# Binding the edge of a copper A domain

An exposed β-strand poses a double chemical problem. Its backbone amides and carbonyls need hydrogen-bond partners once water is displaced, while its side chains need neighbours of the right size and polarity. Here the target is a cytochrome oxidase subunit II copper A binding domain-containing protein from the FCB group of bacteria, and the binder is a 77-residue miniprotein. Every structure and binding effect below is computed rather than measured.

Target: MRSHIRFLLWGLILLGANGCPPALPPGPLRIQITGEEYTWQFRYPGPDGELQTDDDLTKPGEELHLPLGIEVEIELTSRDYIYTFALPHLDLHQVAVPDLTFALAFTPQTSGVFAFVGDQMCGFEHESLNGRVVVESPAAFVDWLAGP

Starting binder: GEARAAELREALEELAARARRDVDPNVTLHADDSITVEVRYHNRGGFEVQQYVRLPPDTSLEYAIEIAELLIAQILQ

Backbone model:
Amino acid sequence: MRSHIRFLLWGLILLGANGCPPALPPGPLRIQITGEEYTWQFRYPGPDGELQTDDDLTKPGEELHLPLGIEVEIELTSRDYIYTFALPHLDLHQVAVPDLTFALAFTPQTSGVFAFVGDQMCGFEHESLNGRVVVESPAAFVDWLAGP
Amino acid sequence: GEARAAELREALEELAARARRDVDPNVTLHADDSITVEVRYHNRGGFEVQQYVRLPPDTSLEYAIEIAELLIAQILQ
């Protein structure tokens, strides 16, 4: 995938009062979702705005937070089985396959608390793959991401 | 290479044409011979969605077509 590099060029908080434009990343907020042993792991970029760095923020797979009005790119993979991940309120479905990364890109347009539903393909329903999606203002999202 | 990407693009376009939804397919061949297969569509609420997958350089055409089928199938629930 060529898209990863194009999203890493900008910083979030540098204030250049002397003609340096604010460096906001154009393009989506990348969120990585990994299935393993009938659970999810959610991984967000840290303060440096880059995934796959030491400051990445790993969150438990019960609650997915998304910023309202900001395009997100959800990258799904698996470390073991083939899983499915669904956002029923948006009628969206995505597989998580070992050794491949499927991506789902969209802009959340309705704030609130919704469900996500997961399954292991060719298996039974697993409660540990279900959870909540919280779509909130960008300010609330940043506070949540930076918080305990 | 290019021949494999062109055949995959043709297959994806045929799959997209048979879907019940308006689906905008695309295939991109990268310099390292990896291939991105993507679809763009609107869900029931008119909400624009893009779904895609990056295929490694050594992916066979047969397997790539199966992955394209899987990508389209996800849109159908």

The binder's third strand pairs with the target's backbone at Ala103 and Ala105, and its second helix covers the target's Val95, Leu100 and Phe102. Each mutant carries swaps in the binder and is compared with the template, the best design so far.

## The third strand and second helix

The Glu48Gln + Val53Ser mutant's predicted affinity sinks far below the template's. Binder Val53 rests against the target's Phe102, whereas Glu48 only grazes its Ala105 and Phe106. The mutant has no reliable bound structure. A hydroxyl is plausibly a poor partner for the aromatic ring, though the two swaps cannot be separated.

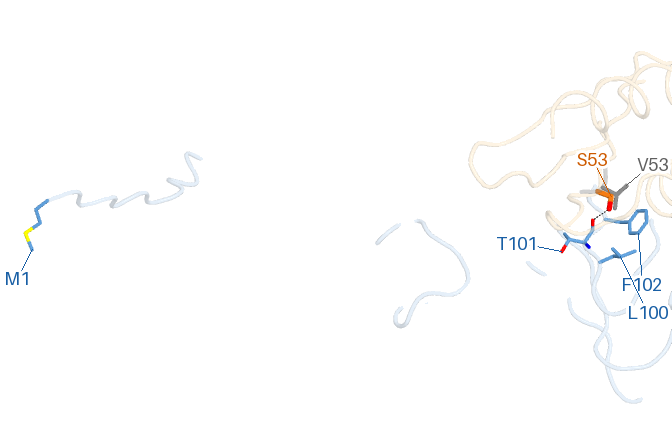
Val53Ser near the target's Leu100, Thr101 and Phe102, with the old side chain gray, the new one orange and target residues blue. Dashes in these pictures mark polar contacts in a single prediction; the description keeps to bonds found in a majority of the models.

Arg54Gln + Leu70Ala is a predicted loss for binding. Strand position 54 makes only glancing contact with either side chain. On the helix, Leu70 lies against the target's Val95, and alanine no longer reaches it, so lost nonpolar contact is the likelier cause.

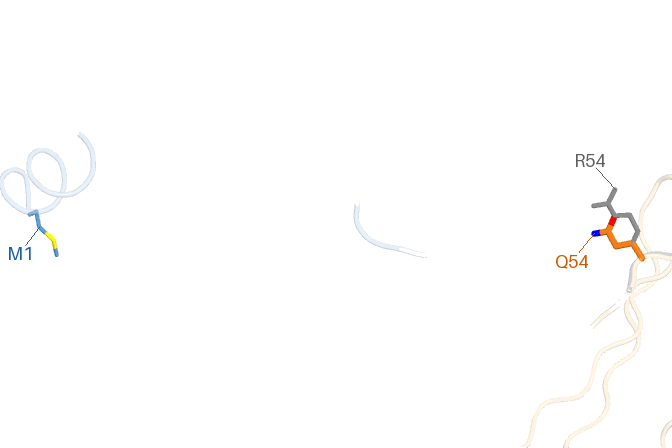
Arg54Gln beside the target's Met1.

Binding of Gln51Arg + Tyr52Thr is predicted to be worse than the template's. Arginine keeps glutamine's hydrogen bond to the backbone of target His93 and its contact with Leu104. Threonine preserves strand pairing with the target's Ala103 but gives up tyrosine's hydrogen bond to Glu73. Nearby, binder Leu70 moves from the target's Val95 to Phe102.

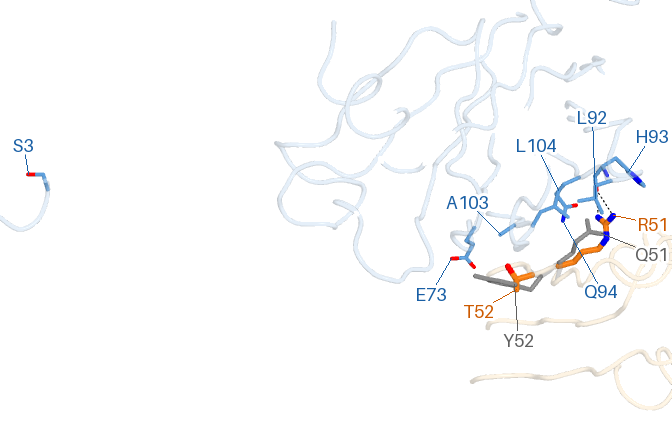
Gln51Arg + Tyr52Thr with the target's Glu73, His93, Ala103 and Leu104.

The model indicates that Thr28Pro + Val53Ile greatly weakens the interface. Isoleucine touches the target's Leu100 and Thr101 as well as Phe102, but the binder shifts, losing its contacts with Val95 through Leu70 and with His93 through Gln77. The larger side chain may fit poorly. Alternatively, proline may disturb the binder's first strand, where Thr28 has no steady target contact.

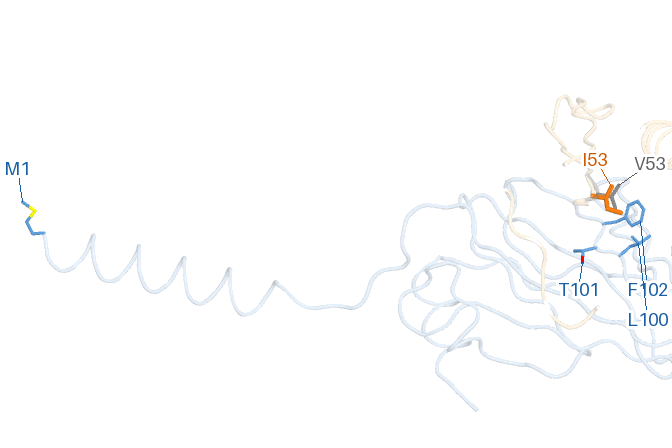
Val53Ile with the target's Leu100, Thr101 and Phe102.

Under Gln51Met + Leu70Tyr, the interface is expected to weaken. Methionine still meets the target's Leu104 but cannot replace the amide's hydrogen bond to the His93 backbone. Tyrosine spans the target's Val95 and Phe102, while neighbouring binder Gln74 loses its hold on Gln94. The broader coverage apparently fails to repay these polar losses.

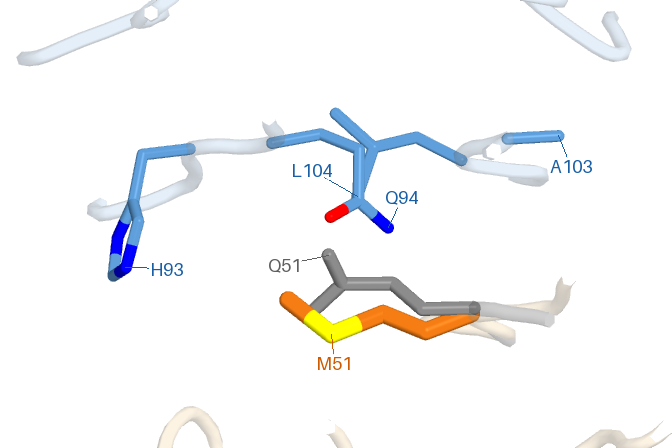
Gln51Met with the target's His93, Gln94, Ala103 and Leu104.

## The loops at the rim

With Arg21Met + Gln77Asn, predicted binding holds steady. Methionine removes the salt bridge from binder Arg21 to target Asp91, and the shorter asparagine only brushes the target's His93. These peripheral contacts seem to contribute little, perhaps because water competes well for exposed polar groups.

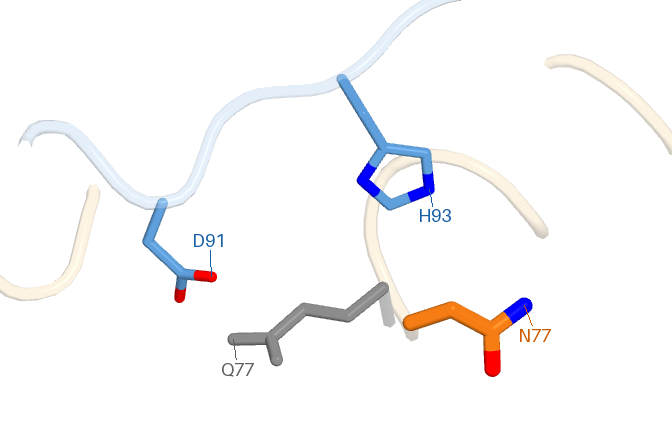
Gln77Asn beside the target's Asp91 and His93.

The Leu55Phe + Pro56Ile mutant's predicted affinity falls far below the template's. Both original residues skim the target's Leu100, where the binder's third strand gives way to a loop, and neither replacement does. Binder Gln74 also loses its hydrogen bonds to the target's Gln94 and Val95. The added bulk may distort the binder's own packing.

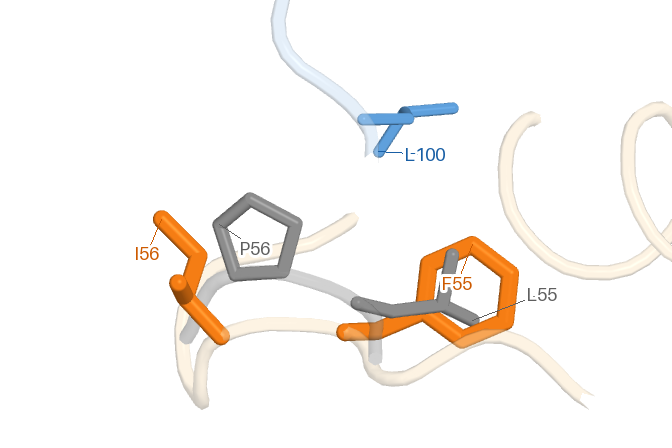
Leu55Phe + Pro56Ile near the target's Leu100.

Tyr52His + Pro56Met is predicted to be binding-neutral. Histidine, another polar ring, reproduces tyrosine's contacts with the target's Glu73 and Ala103. Methionine loses the faint contact with target Leu100, so proline appears dispensable in this setting. The starting design remains the template.

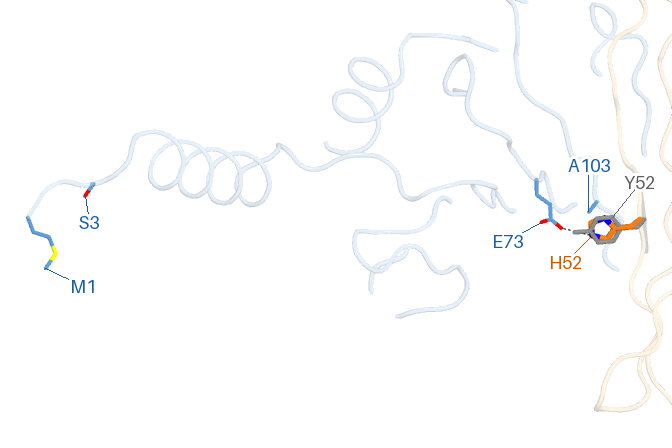
Tyr52His with the target's Glu73 and Ala103.

## The start of the third strand

Binding of Glu48Ala + Ile72Val is predicted to be better, and this mutant becomes the template. Alanine grazes the target's Ala105 and Phe106 much as glutamate does, and helix position 72 has no steady target contact with either residue. Binder Gln74 even loses hydrogen bonds to the target's Gln94 and Val95. The contacts do not explain the gain.

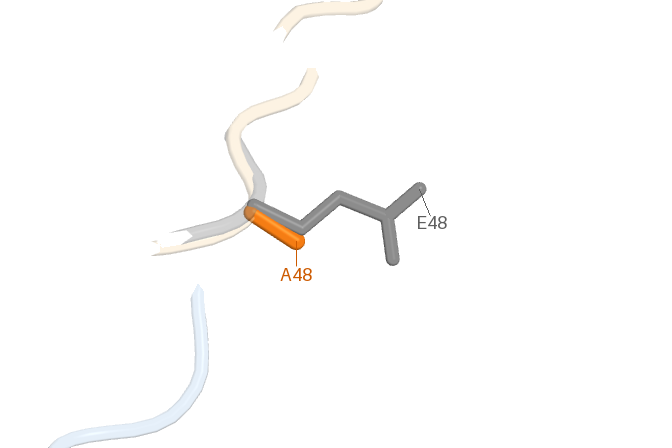
Glu48Ala, with no target residue close enough to be drawn.

According to the model, Phe47Ile + Val49Ala strengthens the interface, and both swaps are carried forward. Phe47 lies across the target's Leu90, Phe106, Thr107 and Gln109, and Val49 against its Leu92. The smaller replacements touch these only lightly, but binder Tyr41 now packs against Leu92 and Asn43 against Leu90. Trimming the third strand may let the second settle closer to the target.

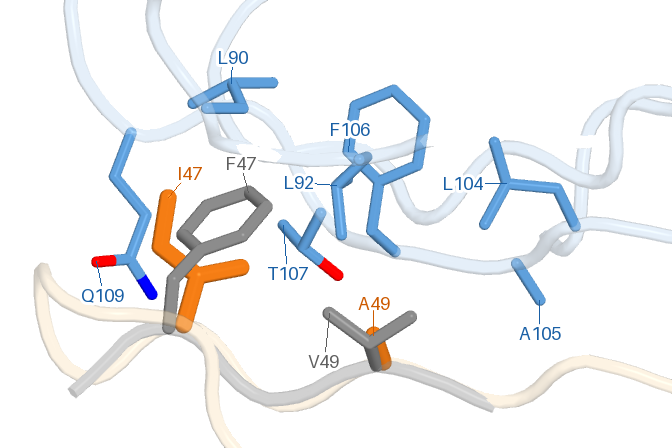
Phe47Ile + Val49Ala with the target's Leu90, Leu92, Phe106 and Gln109.

## The surface around Val95 and Phe102

Under Leu55Pro + Leu70Ala, the interface is expected to become much weaker. In this template Leu55 skims the target's Leu100, and Leu70 its Val95, Val97 and Met121. All these contacts vanish, although binder Gln74 gains hydrogen bonds to the target. Proline also removes a backbone NH from the strand, which may compound the loss of nonpolar cover.

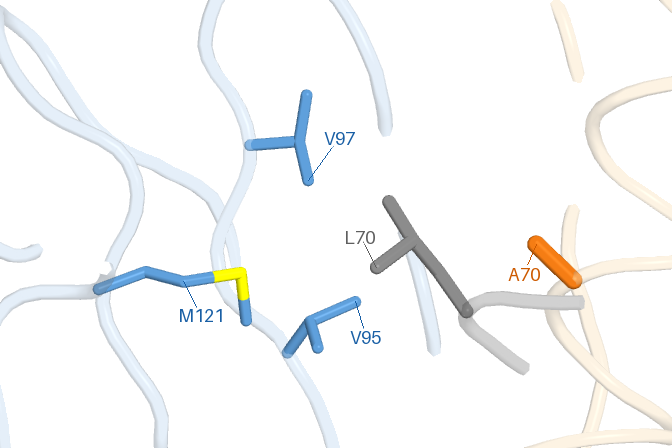
Leu70Ala near the target's Val95, Val97 and Met121.

With Val53Asn + Gln74Asp, predicted binding deteriorates sharply. The template's Val53 meets target Phe102 and its Gln74 meets His93, but the mutant finds no dependable binding geometry. Burying an amide or a new negative charge could be costly. Serine, isoleucine and asparagine at position 53 all accompany large losses, suggesting a need for both valine's size and its nonpolar character, though none is tested alone.

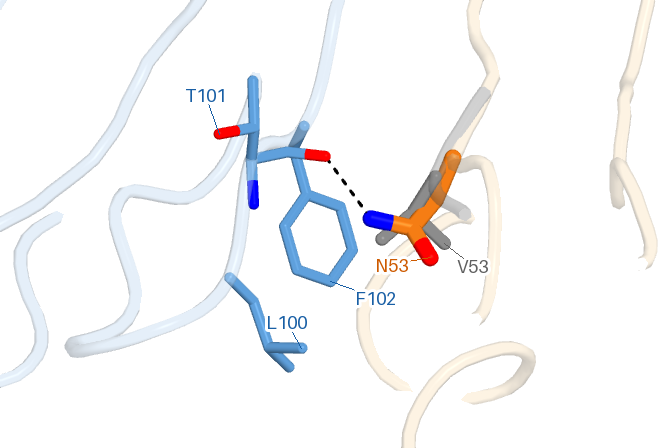
Val53Asn with the target's Leu100, Thr101 and Phe102.

The Gln51Asn + Tyr52Ser mutant's predicted affinity rises above the template's, and it becomes the new template. Asparagine keeps the hydrogen bond to the target's His93 backbone while releasing Leu104. Serine keeps the backbone pairing with target Ala103 while releasing Glu73. Binder Arg54 now extends that pairing to Thr101, and Pro56 and Tyr63 close onto the target's Leu100, although the Arg21 salt bridge is lost.

Shorter side chains may let the strands lie closer together. The earlier Gln51Arg + Tyr52Thr also drops the Glu73 bond and gains the Thr101 pairing, so neither change alone accounts for the differing outcomes. Arginine's length or threonine's branching may be the distinction.

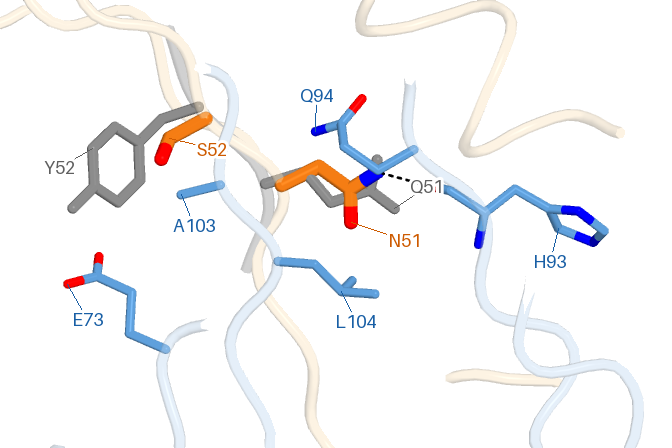
Gln51Asn + Tyr52Ser with the target's Glu73, His93, Ala103 and Leu104.

## The patch around Leu90

Ile47Leu + Gln50Met is predicted to be binding-neutral, and the template stays. Leucine sits more firmly than isoleucine against the target's Leu90 and Phe106. Methionine retains the backbone bond to target Ala105 and adds side-chain contact there, while binder Arg44 stops packing against Asp91. Extra nonpolar contact brings no clear net benefit here.

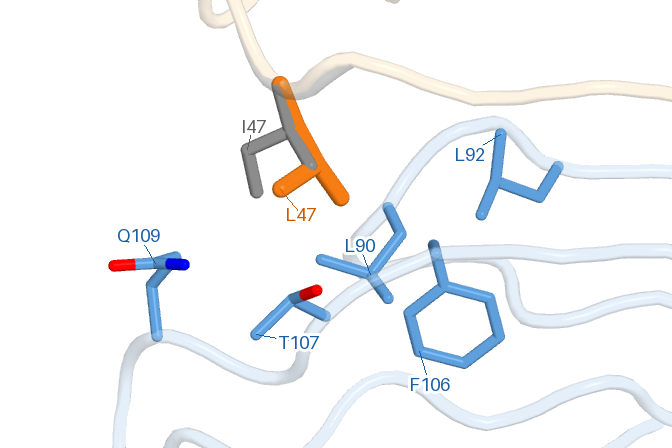
Ile47Leu with the target's Leu90, Leu92 and Phe106.

Binding of Arg44Ile + Ala49Arg is predicted to be far worse. Isoleucine abolishes the loop's salt bridge to target Asp91. Where Ala49 only brushes the target, arginine presses on Leu92 and hydrogen-bonds to the Leu90 backbone. Binder Tyr41 loses its contact with Leu92, and Asn43 and Asn51 lose their bonds to the backbones of Leu90 and His93. The long side chain seems to displace better-placed partners.

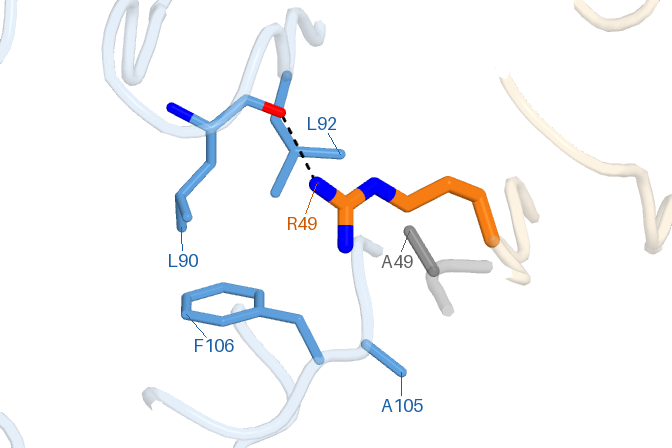
Ala49Arg with the target's Leu90, Leu92, Ala105 and Phe106.

The model indicates that Ile47Arg + Pro56Ile weakens the interface. Arginine leaves the target's nonpolar Leu90 and leans on Gln109. Isoleucine loses the packing that Pro56 makes against target Leu100 in this template, and binder Tyr63 lets go as well. Regaining the salt bridge from binder Arg21 to Asp91 apparently does not compensate.

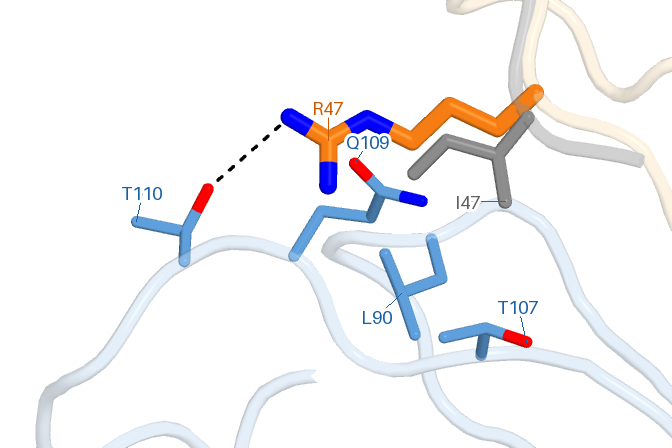
Ile47Arg with the target's Leu90, Thr107 and Gln109.

## What the target asks of a binder

The best design carries Phe47Ile + Glu48Ala + Val49Ala + Gln51Asn + Tyr52Ser + Ile72Val. Every retained swap makes a side chain smaller. Its interface is modelled with confidence, and its predicted binding is far better than the starting design's.

Best binder: GEARAAELREALEELAARARRDVDPNVTLHADDSITVEVRYHNRGGIAAQNSVRLPPDTSLEYAIEIAELLVAQILQ

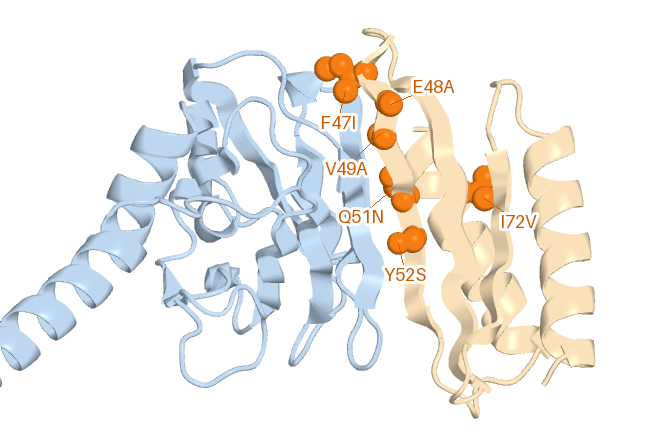
The final complex, with the target pale blue, the binder pale orange and side chains that differ from the start as orange spheres.

The predictions favor a binder strand whose backbone at positions 50, 52 and 54 pairs with the target's Ala105, Ala103 and Thr101. Side chains along it are best kept compact: isoleucine or leucine at 47, alanine at 48 and 49, and asparagine at 51 together with serine at 52. The binder's Asn43 and Asn51 supply amides for the target's backbone at Leu90 and His93, while Tyr41 covers Leu92 and Arg44 pairs with Asp91.

The other half of the favored interface is largely nonpolar. Binder Val53, Ile67 and Leu71 surround the target's Phe102; Pro56, Tyr63 and Ile67 cover Leu100; and Leu70 meets Val95, with Gln74 alongside. The Arg21 salt bridge and the hydrogen bond to target Glu73 appear expendable.

Because swaps come in pairs, blame at any one position remains an inference. With that caveat, the predictions disfavor arginine at 47, 49 or 51, polar or larger residues at 53, phenylalanine or proline at 55, isoleucine at 56, alanine or tyrosine at 70, and aspartate at 74.